# Editing a minibinder against an OsmC family peroxiredoxin

The target was an OsmC family peroxiredoxin from the Terrabacteria group.

Target sequence: MSAPSRLRYEVRAELSAGGRAVVQAGSTAISFDASAEPESALPGPADLLAAALAACLSKNIERFSHILEFRYRRAMVRVEVERQQSPPRIARSHYVIQIDTEESDRRLELLHLNLRRHGTISNTLAASGELSGELTRWGDPSEPG

Starting binder: SKEREKEIYEIMEEIEDEMEEIMEEILKELGLEEDYEVDVFVALIEDDEEIGEEIYLVKITLKNRKSNNYIIIYLIYRRKR

Predicted starting complex, target first:
């Protein structure tokens, strides 16, 4: 928790005719679908946006584990996003977080309260559409992974 | 409850704004306002509804505008309602 957060980010995508594409992010290359086809085995832009929200939540779970001294073994983050067509945008995002932990239910609520307040991607999506989510203990019937 | 959660978010925002103003005023008095940018982060670290006590962690980052240097100040803010 000692260094300030980064404020600027740059990624570079390269695509070939027919919609095969790669984006460089940090030291990683991510293949994605830039084709005109409705279906692909590769993630499209909406999938990448959902992945960004999942990553944001994952980073903040770890960040707040240090701030709150919240001990956990693992967490699963699932994200669904819903497009609207007119105008085209993400109208609704929903996350489900399941945490394998011995921390109390009150501590889970405290963690979730801070996660809802903080998060660059979360707050960005909440400003332009609806954002909702759940945080439960691993093994809870509300969708274990 | 959602009403209580909204109150906590409002308080976190109030703490952020007040601390930012205080730090900017201190920097001005020290002649350092052009040298540092202020960022304030607030997290709720404890909430005891029965006694009405909340404990917030306040992290103030003073980032040097001309370099990659920074100063971080941690405060604990306790509120009784």
């Amino acid at each position: 928790m000692s260094a300030p957060s980064r404020l600027r980010y740059e990624v570079r995508a390269e695509l070939s005719a027919g919609g095969r594409a790669v984006v460089q992010a940090g030291s990683t290359a991510i293949s994605f679908d830039a084709s005109a086809e409705p279906e692909s085995a590769l993630p499209g832009p909406a999938d990448l946006l959902a992945a960004a929200l999942a990553a944001c939540l994952s980073k903040n779970i770890e960040r707040f584990s240090h701030i709150l001294e919240f001990r956990y073994r693992r967490a699963m983050v699932r994200v669904e996003v819903e497009r609207q067509q007119s105008p085209p945008r993400i109208a609704r995002s929903h996350y489900v977080i399941q945490i394998d932990t011995e921390e109390s239910d009150r501590r889970l609520e405290l963690l979730h309260l801070n996660l809802r307040r903080h998060g660059t991607i979360s707050n960005t999506l909440a400003a332009s559409g609806e954002l909702s989510g759940e945080l439960t203990r691993w093994g809870d019937p509300s969708e274990p992974g | 409850s959602k009403e209580r959660e909204k109150e906590i978010y409002e308080i976190m925002e109030e703490i952020e704004d007040e601390m930012e103003e205080i730090m900017e005023e201190i920097l001005k008095e020290l002649g350092l306002e052009e040298d540092y940018e202020v960022d304030v982060f607030v997290a709720l670290i404890e909430d005891d509804e029965e006694i009405g006590e909340e404990i917030y962690l306040v992290k103030i980052t003073l980032k040097n505008r001309k370099s990659n240097n920074y100063i971080i100040i941690y405060l604990i803010y306790r509120r009784k309602r």

Every structure and every effect on binding described here was computed rather than measured.

## Round 1: Y9F

Y9, in the binder's first helix, lay against target L113 and R117 and hydrogen-bonded to the L113 backbone. Given Y9F, the binder was predicted to bind better, and this became the baseline.

F9 lost the hydrogen bond but kept the packing and added target R116, while binder E5 slipped off L113. A ring without a hydroxyl may fit better among the leucine and the arginines' hydrocarbon stems.

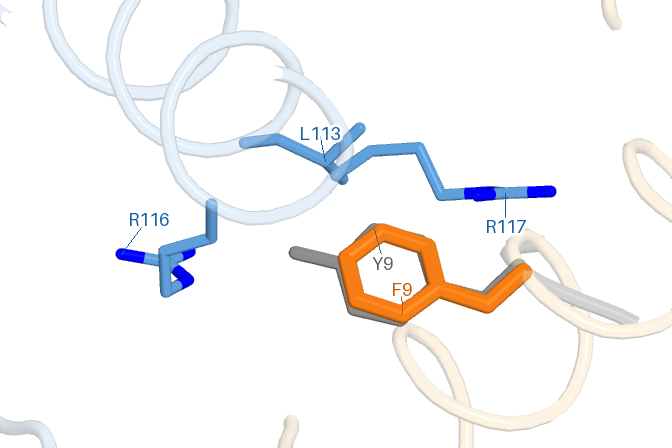
Y9F beside target L113, R116 and R117, with the old side chain in gray, the new one in orange and target residues in blue. Only one of the repeated predictions is pictured each time, with dashes for its possible hydrogen bonds; the description keeps to bonds found in a majority of the models.

## Round 2: A43D

A43, on the binder's first strand, only grazed target F64, I67, N114 and H118. The A43D change sharply decreased predicted affinity and was dropped.

D43 pressed against F64 and I67 and hydrogen-bonded to H118, while binder F41 lost contact with F64 and I67. Putting a charge against this greasy patch probably cost more than the hydrogen bond repaid.

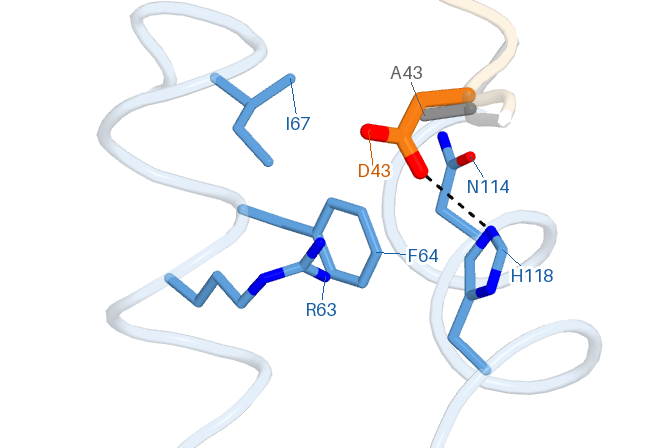
A43D with target R63, F64, I67, N114 and H118.

## Round 3: V42T

Binder V42, on the same strand, made a backbone hydrogen bond to target H118. V42T appeared inconsequential for predicted binding, so the baseline stood.

T42 kept the bond, which does not require a particular side chain.

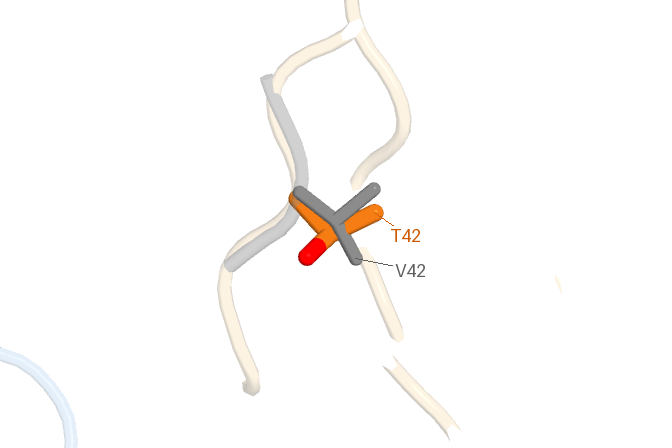
V42T, with no target residue near enough to draw.

## Round 4: Y70H

Y70, in a binder loop, rested on target A3 and P4. With Y70H, the binder was expected to bind about as well as before, and tyrosine stayed.

H70 made no lasting contact, binder T61 left target P4, and binder K63 picked up target S5. These contacts near the target's N-terminus seemed to be worth little.

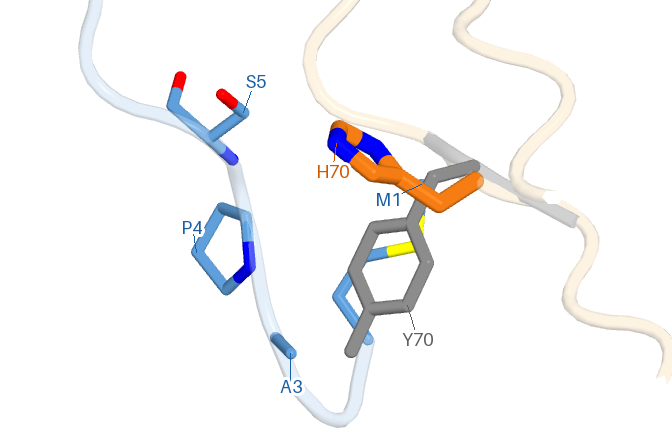
Y70H near target M1, A3, P4 and S5.

## Round 5: F9E/E37R/I45V/K63W

Binder F9 sat against target L113, R116 and R117. On the binder's strands, I45 touched target L68, while E37 and K63 brushed target L7 and P4, respectively. Together, the edits greatly lowered predicted affinity, and none was kept.

E9 hardly reached the arginines and lost L113. R37 still only brushed L7, V45 held L68, and W63 settled on P4 and L7. Trading the ring at position 9 for a charge was a plausible cause, though that edit was never tested alone.

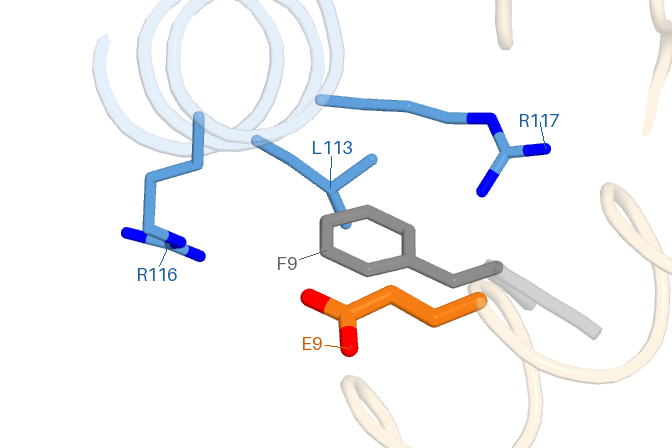
F9E with target L113, R116 and R117.

## Round 6: F9W

This edit enlarged the binder ring that lay across target L113, R116 and R117. F9W appeared detrimental to modelled binding, so F9 remained.

W9 touched the arginines but not L113, which binder E5 contacted instead. Alongside the tyrosine result, this suggested that the site suits phenylalanine's size and shape more than aromatic rings in general.

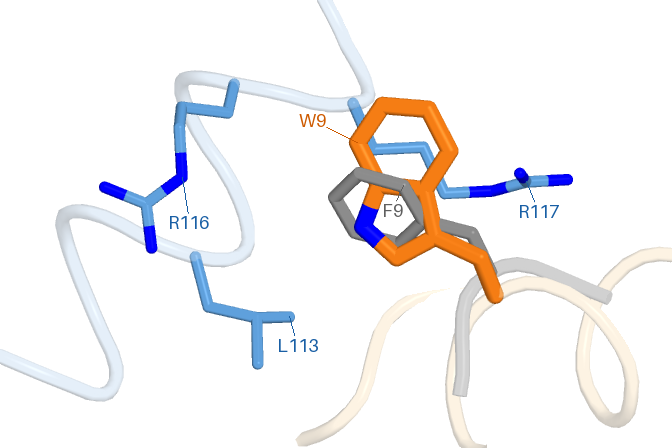
F9W with target L113, R116 and R117.

## Round 7: E16N

E16, further along the binder's first helix, formed a salt bridge with target R117. Given E16N, the binder was predicted to bind much the same, and the baseline was unchanged.

N16 had no stable target contact. Salt bridges on a protein surface often add little because water competes for both charges, which may have applied here.

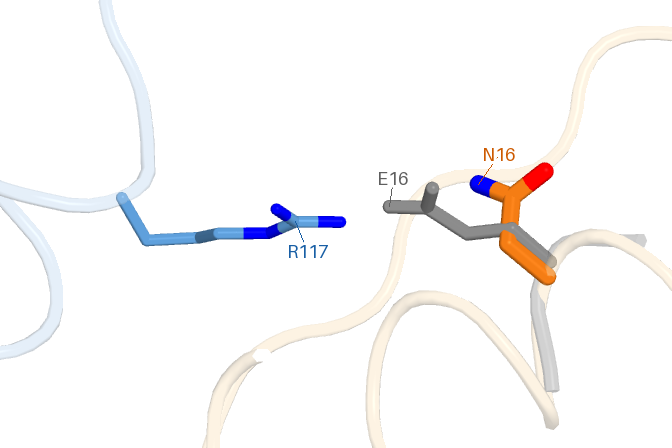
E16N beside target R117.

## Round 8: F41L/K59I/K63R/Y70P

F41, on the binder's first strand, covered target R63, F64, I67 and H118. On its second strand, K59 grazed target S2 and A3, and K63 grazed target P4. Binder loop residue Y70 lay on A3 and P4. The combined change increased predicted affinity, and all four edits entered the baseline.

L41 touched only F64, but I59 reached I67 and binder A43 now nestled against F64. Binder R63 and P70 had no persistent target contacts. Several aliphatic side chains may cover the F64 and I67 patch better than a single large ring did, although no individual edit could be credited.

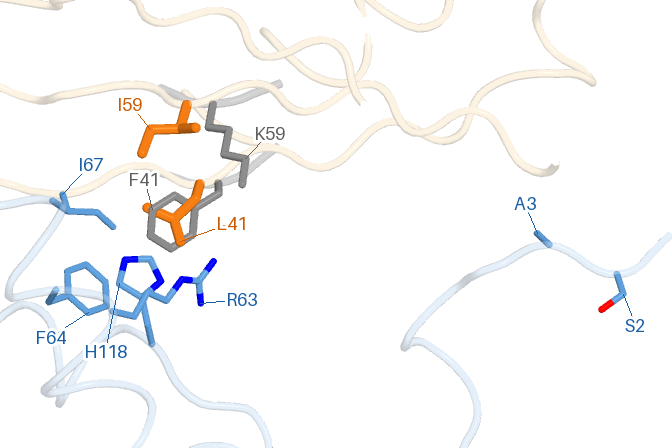
F41L/K59I with target S2, A3, R63, F64, I67 and H118.

## Round 9: M12Q

M12, in the binder's first helix, leaned on target R117. M12Q appeared highly detrimental to predicted binding and was discarded.

Q12 still leaned on R117 and even added a hydrogen bond to it, so the contacts alone did not explain the loss. One possibility is that a polar amide pays a price for shedding water here that methionine avoids.

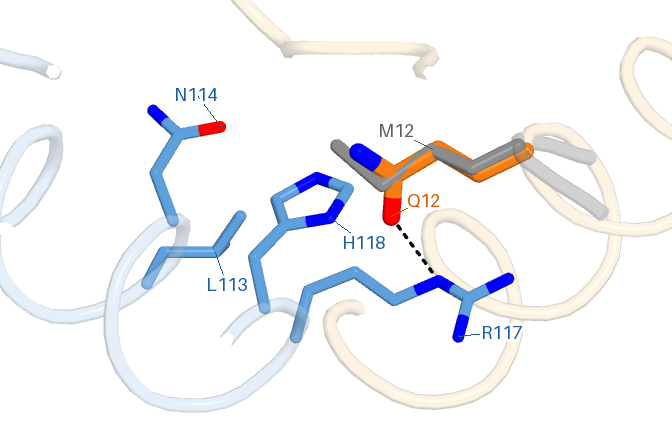
M12Q among target L113, N114, R117 and H118.

## Round 10: K80Q

K80, on the binder's third strand, had no regular contact with the target. With K80Q, the binder was expected to bind essentially no differently, and lysine stayed.

Q80 did not engage the target either, so removing the charge probably had little to disturb.

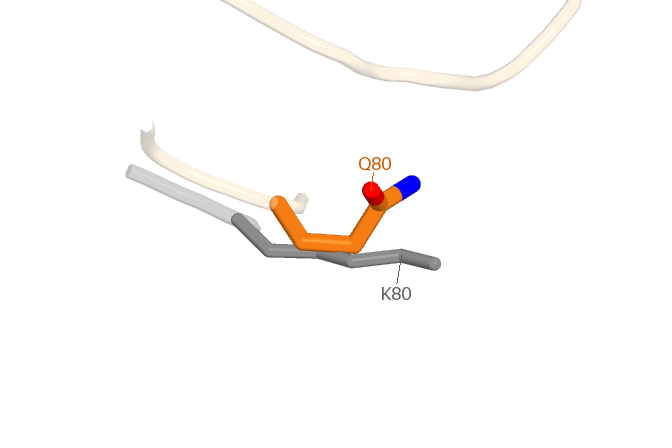
K80Q, with no target residue in drawing range.

## Round 11: E33D

Binder loop residue E33 sat off the interface. The E33D change left predicted affinity about level and was not carried forward.

D33 offered the same charge on a shorter side chain and likewise found no partner on the target.

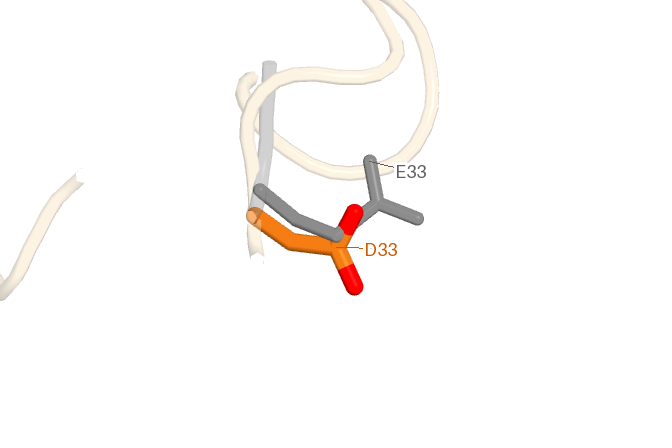
E33D, with no target residue close enough to show.

## Round 12: E5G/F9Y/L41F/N68I

In the binder's first helix, E5 lay along target R116 and formed a salt bridge with it, while F9 touched target L113, R116 and R117. Binder L41 met target F64, and binder loop residue N68 had no partner. The set appeared strongly detrimental to computed binding and was rejected.

G5 merely grazed L113, and I68 stayed off the target. Y9 and F41 recovered their starting contacts, while binder A43 and I59 lost target F64 and I67, respectively. Tyrosine had already trailed phenylalanine in round 1, and glycine can loosen a helix, so several costs may have added up.

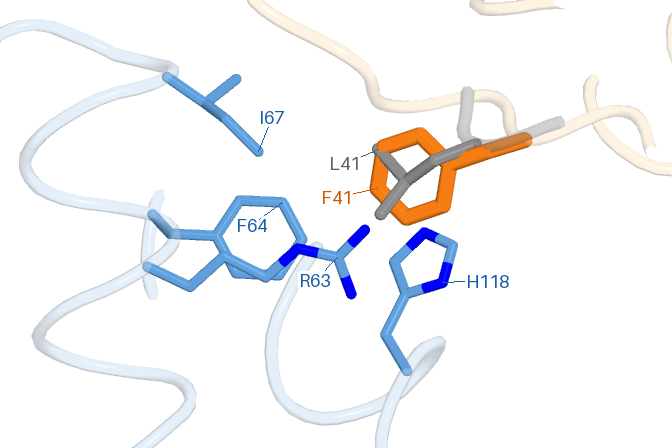
L41F with target R63, F64, I67 and H118.

## Round 13: E37D

E37, on the binder's first strand, just reached target L7. Given E37D, the binder was predicted to bind about equally well, leaving the baseline in place.

The shorter D37 lost that faint contact, which had presumably contributed little.

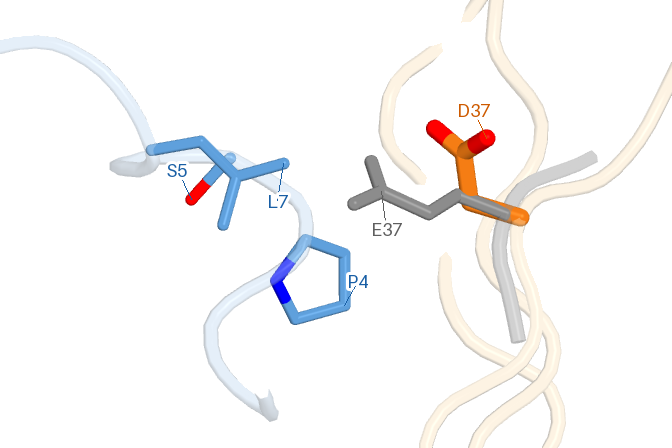
E37D near target P4, S5 and L7.

## Round 14: E5W/V42H/L44V/K66Y

Binder E5 paired with target R116. On the binder's first strand, V42 and L44 made backbone hydrogen bonds to target H118 and N114, respectively, and L44 also rested on target L110 and L113. Binder loop residue K66 was off the interface. These edits cut predicted affinity steeply and were dropped.

W5 traded the salt bridge for packing against target H112, L113 and R116. H42 and V44 kept their predecessors' partners, and Y66 found none. Binder L41 and I59, however, came away from target F64 and I67. That loss, or a looser fit from the shorter valine, might explain the result.

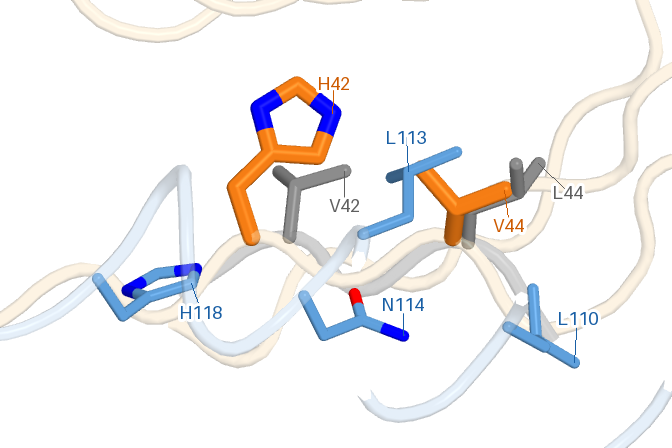
L44V/V42H with target L110, L113, N114 and H118.

## Round 15: V42A

This edit trimmed binder V42, whose backbone bonded to target H118. V42A appeared neutral for modelled binding, and valine was retained.

A42 preserved the bond, and binder L41 gained contact with H118. As with threonine, the backbone seemed to do the work at this position.

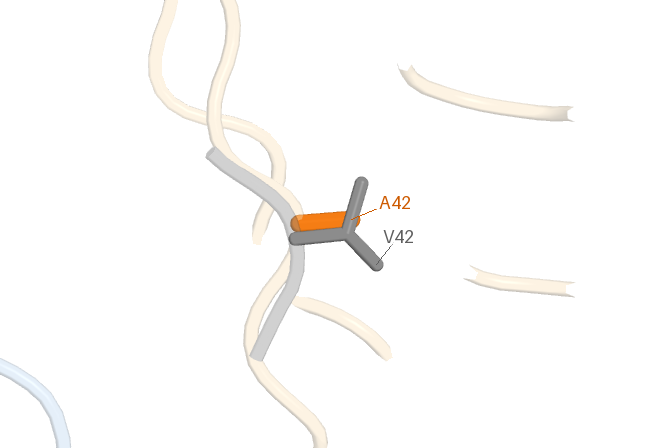
V42A, with no target residue near enough to draw.

## Round 16: F9Y/E34L/N64W/R65M

Binder F9 lay on target L113, R116 and R117. Elsewhere in the binder, E34 in a loop and N64 on the second strand had no target partners, and loop residue R65 skimmed target A3. With these edits, the binder was expected to bind far worse, so the baseline held.

Y9 touched R117 and hydrogen-bonded to its backbone and to target N123, but missed L113 and R116. L34, W64 and M65 made no lasting contacts. Binder E5 stopped packing against R116, while binder E37 and L41 gained target S5 and H118, respectively. The binder seemed to have shifted, and the ring's departure from L113 may have hurt, as in round 6, though the edits could not be separated.

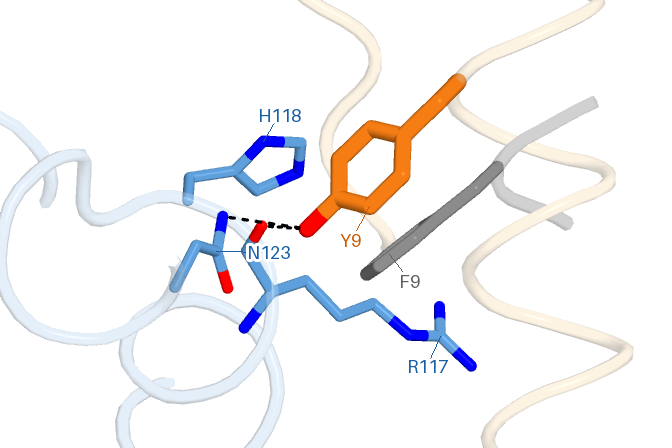
F9Y with target R117, H118 and N123, the old binder overlaid on the new pose.

## Round 17: E16T

Binder E16 still formed its salt bridge with target R117. The E16T change did not appreciably alter predicted affinity, and glutamate stayed.

T16, like asparagine before it, lost the contact, reinforcing the inference that this bridge was dispensable.

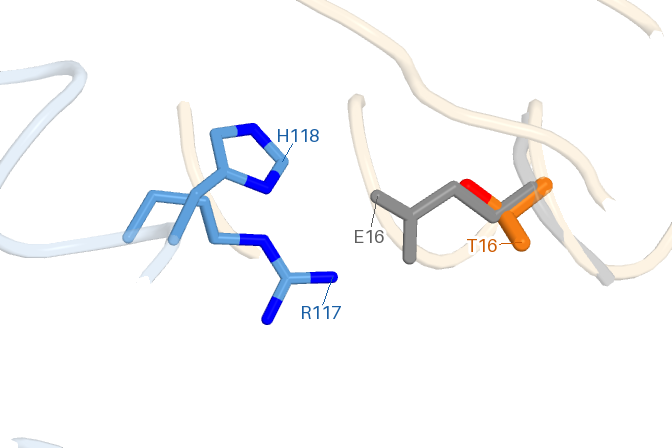
E16T near target R117 and H118.

## Round 18: E34A/A43Q/L44V/E46R

Along the binder's first strand, A43 touched target F64, L44 met target L110, L113 and N114, and E46 grazed L110. Binder loop residue E34 had no partner. The combination appeared very damaging to predicted binding and was not kept.

Q43 packed against F64 and N114 and hydrogen-bonded to N114, while A34, V44 and R46 matched their predecessors' contacts. Binder L41 exchanged F64 for target H118, and binder E5 and D47 gained packing on target L113 and R106, respectively. A larger polar residue at position 43 echoed round 2 and was a likely contributor, but L44V had also featured in round 14.

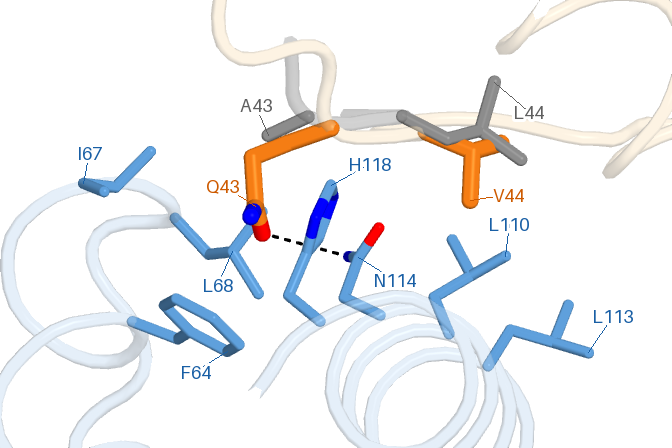
L44V/A43Q with target F64, I67, L68, L110, L113, N114 and H118.

## Round 19: E34K

This edit reversed the charge of binder E34, in a loop off the interface. Given E34K, the binder was predicted to bind about the same, and the edit was left out.

K34 also made no sustained contact, which probably explains why its charge mattered so little.

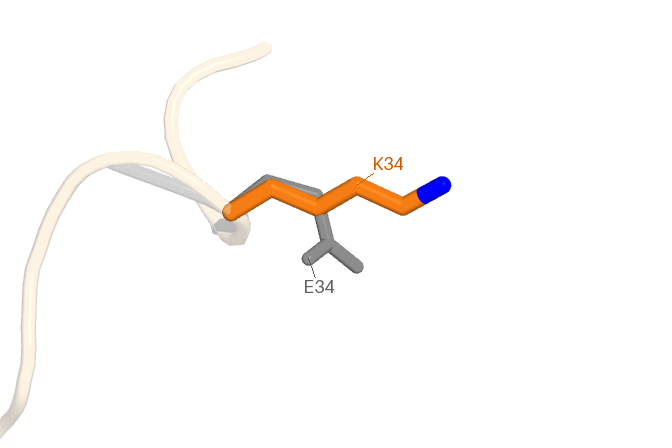
E34K, with no target residue close enough to show.

## What this target wants from a binder

The best design was the baseline from round 8, carrying Y9F/F41L/K59I/K63R/Y70P. It was predicted to bind far better than the starting binder, with a confidently modelled interface.

Final binder: SKEREKEIFEIMEEIEDEMEEIMEEILKELGLEEDYEVDVLVALIEDDEEIGEEIYLVIITLRNRKSNNPIIIYLIYRRKR

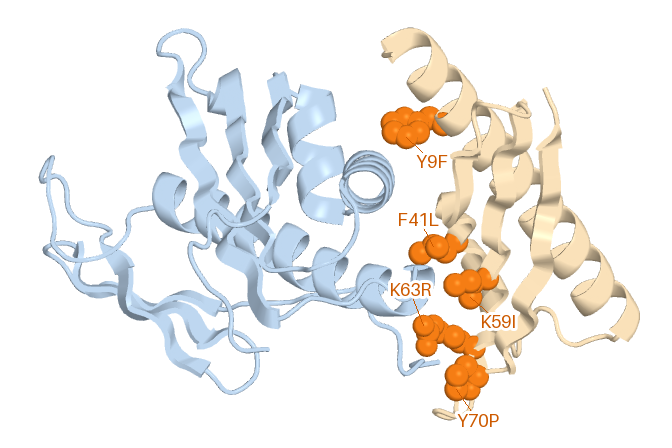
The final complex, with the target in pale blue, the binder in pale orange and side chains that differ from the start as orange spheres.

On the binder's first helix, the predictions favored nonpolar side chains against target L113, R116 and R117. Phenylalanine beat tyrosine and tryptophan at position 9, and methionine far outperformed glutamine at position 12. Binder I8 and E5 also met this surface, though neither was tested alone.

Against target F64 and I67, the predictions favored a small, nonpolar A43 on the binder, together with L41 and I59, which arrived in a group of edits. The first strand also made backbone hydrogen bonds from V42, L44 and D47 to target H118, N114 and R106, and laid I45 on target L68. Position 42 accepted threonine or alanine. At position 44, facing target L110 and L113, leucine looked the safer choice, although valine was only tried in combinations.

The binder's E16 salt bridge, its contacts with the target's N-terminus and its charges away from the interface counted for little. Above all, the predictions favored keeping both nonpolar patches snugly covered and avoiding polar or charged side chains at binder positions 9, 12 and 43, even when they offered an extra hydrogen bond.